# A nanobody against a bacterial HEPN domain-containing protein

The starting nanobody lies across a largely helical face of its target, a bacterial HEPN domain-containing protein, touching it with all three CDRs and part of the framework.

Target: MNEKEILKNWANGSKQDLETAEILFENKKYHHALFFCHLALEKYLKAIIVKTTKKAPPLIHDLVRLAEKTDIKLTNKIQNELADISVFNIQARYDDYKLSFFKKANKKFAAKYLKITKEILSWLKEYL

Starting nanobody: QVKLEESGGGLVQAGGSLRLSCAASGRTKSLYLMGWFRQTPGKERELVAAIGASGDYIHYADSVKGRFTISRDNAKSTVYLQMNSLKPEDTAVYYCAALSVEEDRQYWGPGTQVTVSS

Predicted complex (target, then binder):
Amino acid sequence: MNEKEILKNWANGSKQDLETAEILFENKKYHHALFFCHLALEKYLKAIIVKTTKKAPPLIHDLVRLAEKTDIKLTNKIQNELADISVFNIQARYDDYKLSFFKKANKKFAAKYLKITKEILSWLKEYL
Amino acid sequence: QVKLEESGGGLVQAGGSLRLSCAASGRTKSLYLMGWFRQTPGKERELVAAIGASGDYIHYADSVKGRFTISRDNAKSTVYLQMNSLKPEDTAVYYCAALSVEEDRQYWGPGTQVTVSS
Repeated sequence: MNEKEILKNWANGSKQDLETAEILFENKKYHHALFFCHLALEKYLKAIIVKTTKKAPPLIHDLVRLAEKTDIKLTNKIQNELADISVFNIQARYDDYKLSFFKKANKKFAAKYLKITKEILSWLKEYL
Repeated sequence: QVKLEESGGGLVQAGGSLRLSCAASGRTKSLYLMGWFRQTPGKERELVAAIGASGDYIHYADSVKGRFTISRDNAKSTVYLQMNSLKPEDTAVYYCAALSVEEDRQYWGPGTQVTVSS
């Protein structure tokens, strides 16, 4: 598979994950919607890494670390937002209800981060 | 590796205040979620408060809302819990916890005792 096909696969996966997040949000599955917000950003950053480096992206889930492997300069606001969103991938692995930091994702919280995710993805389009 | 150390616990009269601190050392750059849990003997730990990297996500247990305030200082890798209007029911060992995204694991401090007398 050539570089353009690999890049396109990551970008399409990102779009599909954002669509999944929106469907889950509409169906009140807020925790799961947030998980897919993370995946959408992860895949888009990986597409940018492929474009920039011509190499396979690293197998990591930390969005701040992925962004550091691009030429993109993050504002402090966006860096903190990516840090918050990076947690959503891990949250489900702490199945013990009393040990979970994110056991109470609600509509307002999920709507906020879905909006933030869309804004960051729109901004990232300039680098792909 | 990450090491968490709590401080600020102790004995206080009901209605009083305490401020807990938890300093993180080691590989602290990916501690995107930190918080406080508490445990009384013979019971399971329960979440008290949590705070995200931006400070935009903050969660409190219902039993402490309006009385406790969580905050963090990212430059010092430190999380704080300001505990006001303390009640005897707040008596517990308070544990700092942090979620390392890079290492995909949760860390715990050794705990600090808070005792609220009538």

Numbering runs sequentially along each chain, not by an antibody scheme. In CDR1, Y32 hydrogen-bonds to target D62, while in CDR2, A53 and S54 hydrogen-bond to target D84. Binder L33, L47 and A50 gather around target F101. From CDR3, L99 and V101 rest on target I90, and D104 forms a salt bridge with target R93.

All structures and binding effects here are computed, not measured. Each variant is built on and compared with the working design, the best so far.

## L33->Y

In CDR1, L33->Y is predicted to impair binding. The tyrosine keeps leucine's contacts with target V87 and F101 and adds F102, so lost contacts do not explain the result.

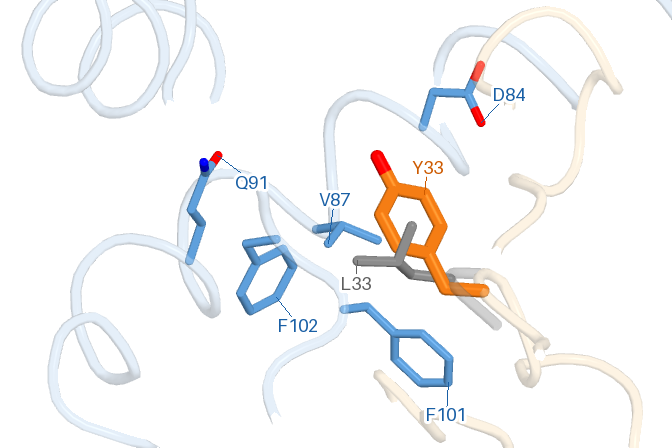
L33->Y near target V87, F101 and F102, with the old side chain gray, the new one orange and target residues blue. Each close-up shows one of several predicted models, with close polar atoms joined by dashes; the text goes by what most predictions agree on, which may be fewer bonds.

## Y32->I/L33->F/S54->I

Predicted affinity falls sharply with Y32->I/L33->F/S54->I, and the nanobody cannot be placed reliably. The side chains that hydrogen-bonded to target D62 and D84 both become hydrocarbon, a plausible cost, though no single mutation can be blamed.

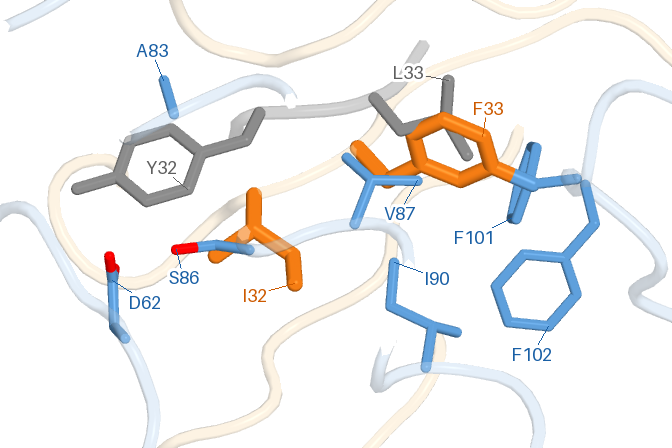
Y32->I and L33->F near target D62, V87 and F101.

## D104->Y

D104->Y in CDR3 is predicted to be tolerated, without a clear gain. The salt bridge to target R93 gives way to packing against H61, I90 and R93 and a hydrogen bond to N89. The charge pair appears replaceable, but the working design keeps its aspartate.

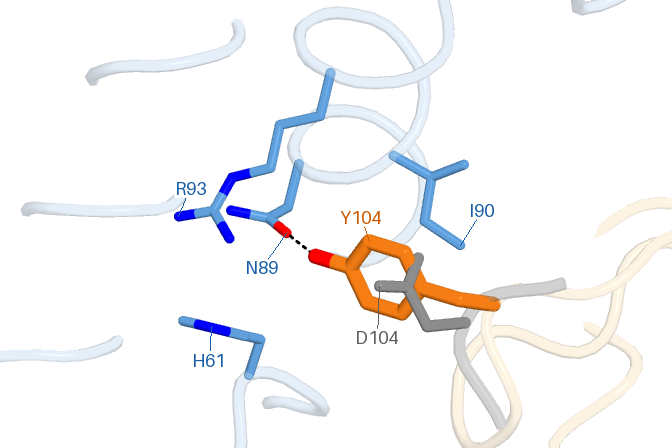
D104->Y among target H61, N89, I90 and R93.

## G52->L/Y57->F/Q106->F

Together, G52->L/Y57->F/Q106->F are predicted to improve binding. In CDR2, leucine lies against target D84 and V87, where glycine only grazed D84, and F57 extends from target F109 to F101 and F102. In CDR3, F106 covers target Y97 and L99, whereas glutamine just brushed the latter. Burying more nonpolar surface probably helps, though the credit cannot be divided. All three mutations enter the working design.

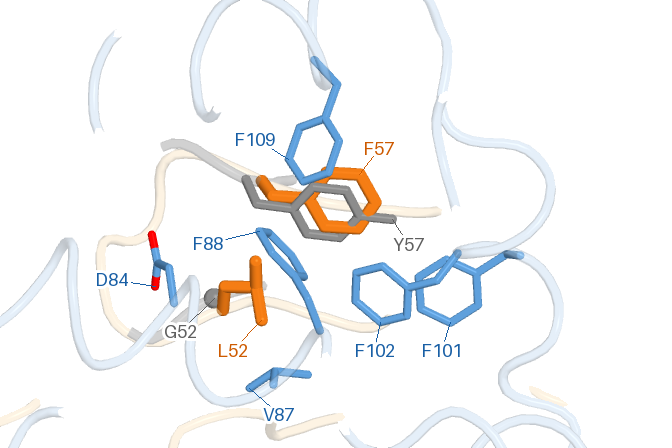
Y57->F and G52->L beside target D84, V87, F101, F102 and F109.

## F106->H

The F106->H variant ranks lower. Histidine still touches target L99 but trades Y97 for Y94, and the backbone hydrogen bond from binder A53 to target D84 disappears. A smaller, more polar ring may suit this hydrophobic patch less well.

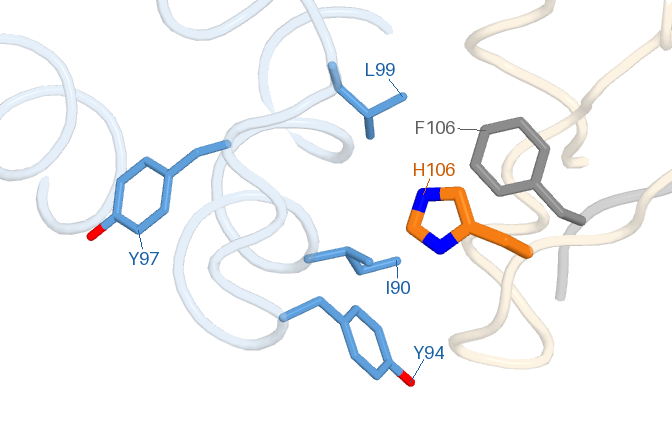
F106->H near target Y94, Y97 and L99.

## Y32->W/A50->F/S54->A

Y32->W/A50->F/S54->A is predicted to be severely damaging, leaving no dependable model of the complex. It removes the hydroxyls facing target D62 and D84 and puts a large ring where alanine met target F101. Lost hydrogen bonds and crowding could both contribute.

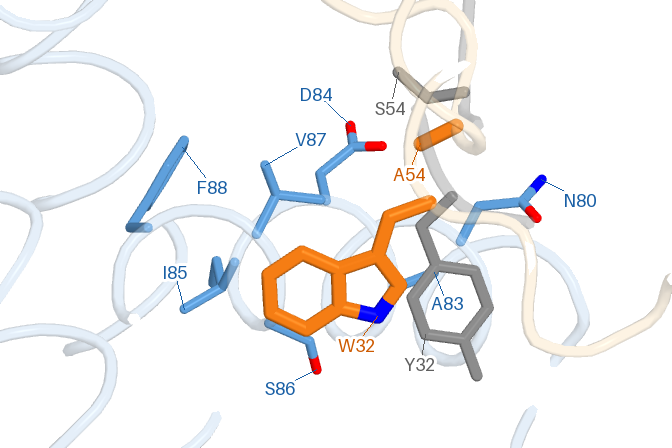
Y32->W and S54->A, laid onto the earlier design's pose, near target A83, D84 and S86.

## Y32->L

On its own, Y32->L is predicted to diminish binding greatly, and the docking becomes uncertain. Tyrosine lay against target D62, V64, A83 and S86 while hydrogen-bonding to D62. Leucine cannot make that bond, which suggests that hydrophobic bulk is not enough here.

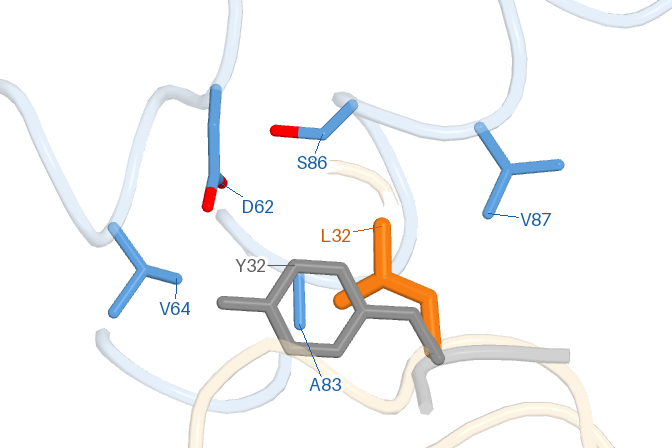
Y32->L beside target D62, V64, A83 and S86.

## A53->S/F57->R/E102->Y

A53->S/F57->R/E102->Y ranks far lower, with no trustworthy binding mode. The mutations alter a residue whose backbone bonds to target D84, put a charge against target F101, F102 and F109, and remove binder E102's salt bridge to target R65. Any of these might be responsible.

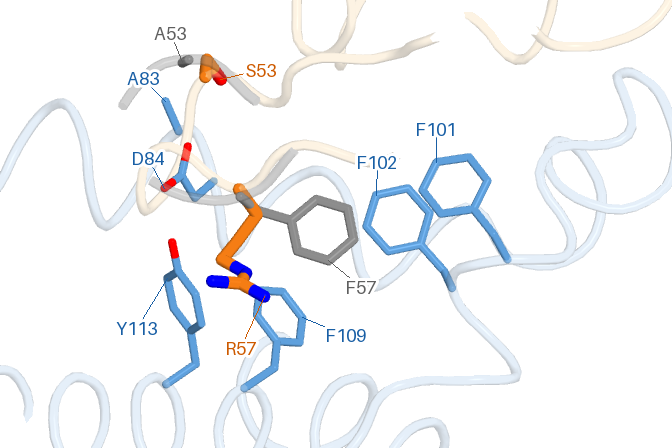
F57->R and A53->S, laid onto the earlier design's pose, near target D84, F101, F102 and F109.

## D104->N

D104->N is predicted to boost binding. Aspartate engaged target R93, whereas asparagine settles against Q91 and hydrogen-bonds to its backbone. Elsewhere, binder L52 gains target F109, and binder V101 gains S86 and V87. Since tyrosine also gave up the salt bridge without ranking higher, the benefit probably comes from the small amide's fit more than from losing the charge. N104 joins the working design.

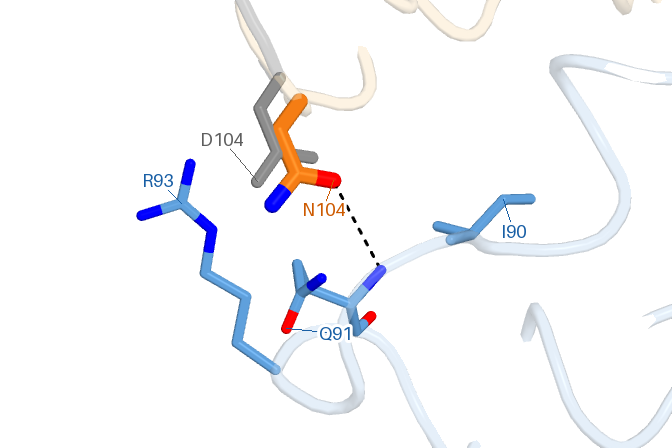
D104->N next to target I90, Q91 and R93.

## T28->N/S54->T/D56->S

With T28->N/S54->T/D56->S, predicted affinity drops steeply. Position 28 in CDR1 stays clear of the target, and T54 keeps a hydrogen bond to target D84 but loses the one made through its backbone. S56 relieves the like-charge pairing with D84 and still bonds to target Y113, but gives up the salt bridge to K112. The whole nanobody also shifts, making the cause hard to locate.

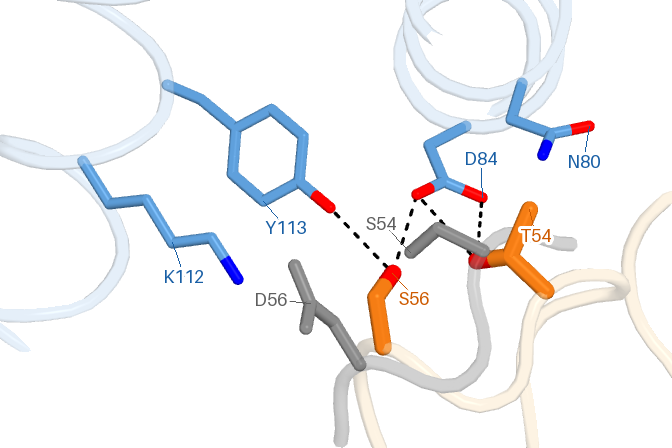
D56->S and S54->T near target N80, D84, K112 and Y113.

## Y32->N

Y32->N leaves predicted binding about level and is not carried forward. Asparagine loses the ring's packing but preserves the hydrogen bond to target D62 and adds one to the backbone of A83. Set beside the leucine result, this suggests that hydrogen bonding matters more here than ring surface.

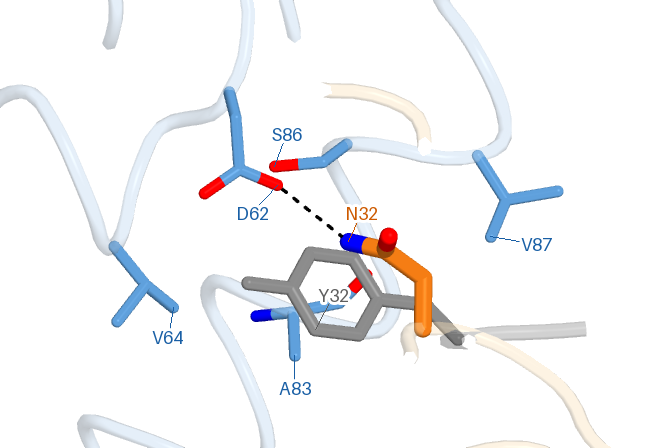
Y32->N beside target D62, V64, A83 and S86.

## T28->N

By itself, T28->N ranks lower. Neither residue makes lasting contact with the target, and binder S30 even gains a hydrogen bond to target D62. The contacts offer no explanation.

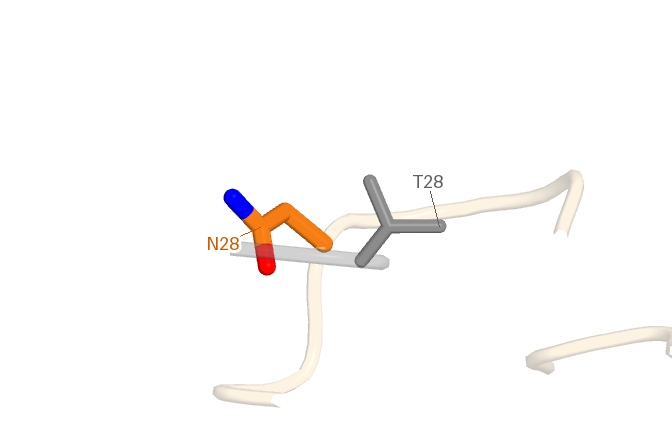
T28->N, with the old binder laid onto the new pose and no target residue close enough to draw.

## S54->T

S54->T alone is predicted to impair binding severely. Threonine retains serine's hydrogen bonds to target D84, adds one to Y113 and touches N80 and E81, while binder L52 loses target F109. The extra methyl may disturb how CDR2 sits, though the contacts hardly account for so large a drop. This mutation could explain much of the loss with T28->N/S54->T/D56->S.

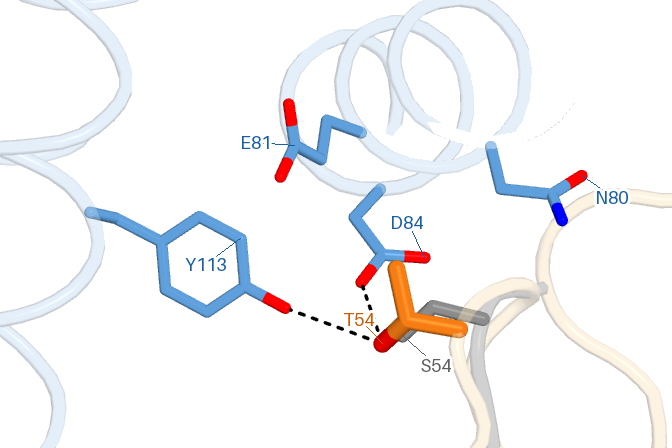
S54->T among target N80, E81, D84 and Y113.

## E103->Y

In CDR3, E103->Y is predicted to diminish binding. Neither side chain engages the target consistently, so any cause is presumably indirect, perhaps a change in the loop's shape or charge.

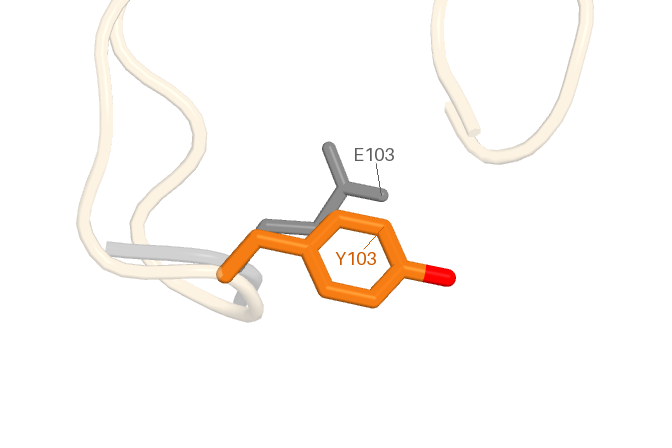
E103->Y, with no target residue close enough to draw.

## A53->V

Predicted affinity falls with A53->V. Valine touches target A83, but the backbone hydrogen bond to D84 is lost, as is the contact between binder L47 and target F101. A branched side chain may keep the loop from approaching closely enough.

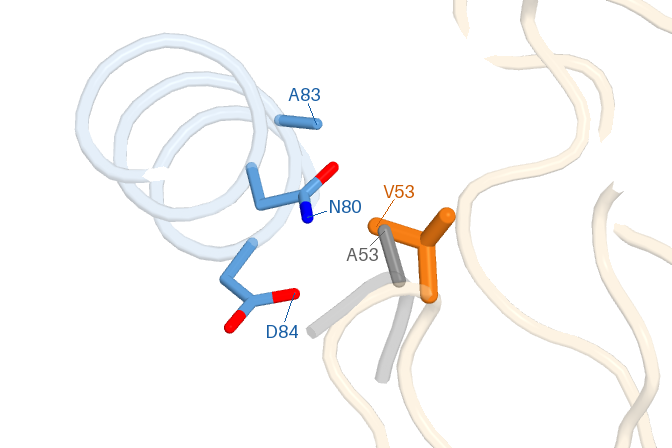
A53->V near target N80, A83 and D84.

## L33->P

L33->P is predicted to be highly damaging. Proline keeps the contact with target V87 but no longer reaches F101, and it may also strain the backbone next to binder Y32. As tyrosine ranked lower too, leucine's size and shape seem well matched to this site.

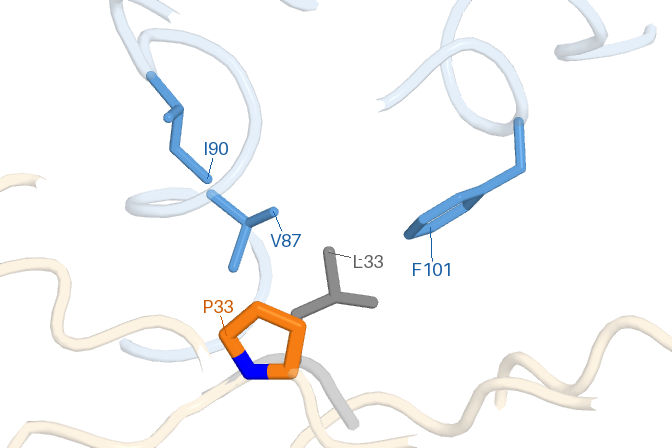
L33->P near target V87, I90 and F101.

## S54->T/F57->I/I58->R

The S54->T/F57->I/I58->R variant ranks far lower and has no convincing placement on the target. In the working design, F57 only skims target F109, while I58 lies against it. Arginine may be a poor replacement there, but S54->T was so costly alone that the other mutations cannot be judged.

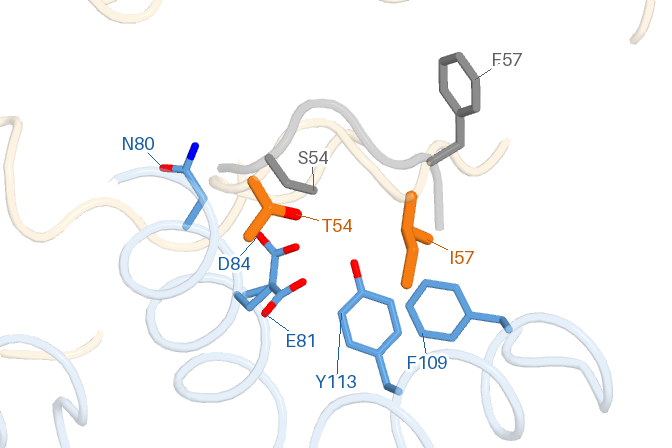
S54->T and F57->I, laid onto the earlier design's pose, near target D84, F109 and Y113.

## The final design

The best design carries G52->L/Y57->F/D104->N/Q106->F and ranks far above the start, with moderate confidence in its predicted interface.

Final nanobody: QVKLEESGGGLVQAGGSLRLSCAASGRTKSLYLMGWFRQTPGKERELVAAILASGDFIHYADSVKGRFTISRDNAKSTVYLQMNSLKPEDTAVYYCAALSVEENRFYWGPGTQVTVSS

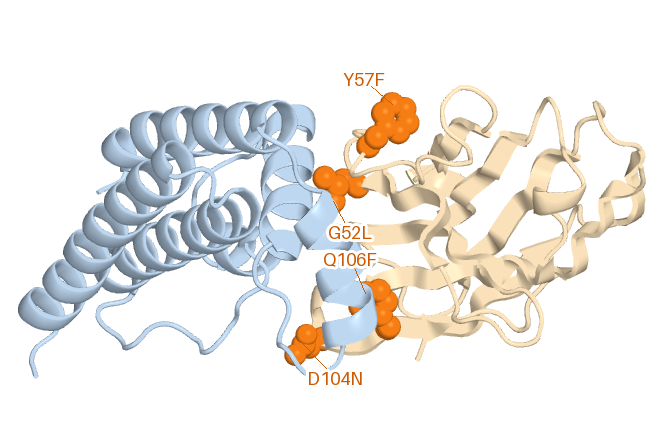
The whole final complex, with the target pale blue, the binder pale orange and side chains that differ from the start as orange spheres.

## What this target wants

The predictions favor hydrogen bonds to the target's D62 and D84. Binder position 32 works with tyrosine or asparagine, both of which bond to D62. At D84, the small A53 and S54 do best, and even a modest branch at either position is predicted to hurt.

The target's nonpolar surface at V87, I90, F101 and F109 is covered by binder L33, L47, A50, L52, I58, L99 and V101. Leucine outranks tyrosine and proline at 33. L52 arrived with F57 and F106, so its own contribution is unknown, and neither ring is a prominent contact in the final model, although phenylalanine outranks histidine at 106.

Around this core, the models favor a neutral amide at binder position 104, facing the backbone of target Q91. Binder D56 pairs with target K112 and binder E102 meets target R65, but neither was tested alone.

The predictions argue against a purely aliphatic residue at 32, added bulk at 53 or 54, and assuming that noncontacting residues such as binder T28 and E103 are free to change. Extra contacts alone do not ensure higher predicted affinity.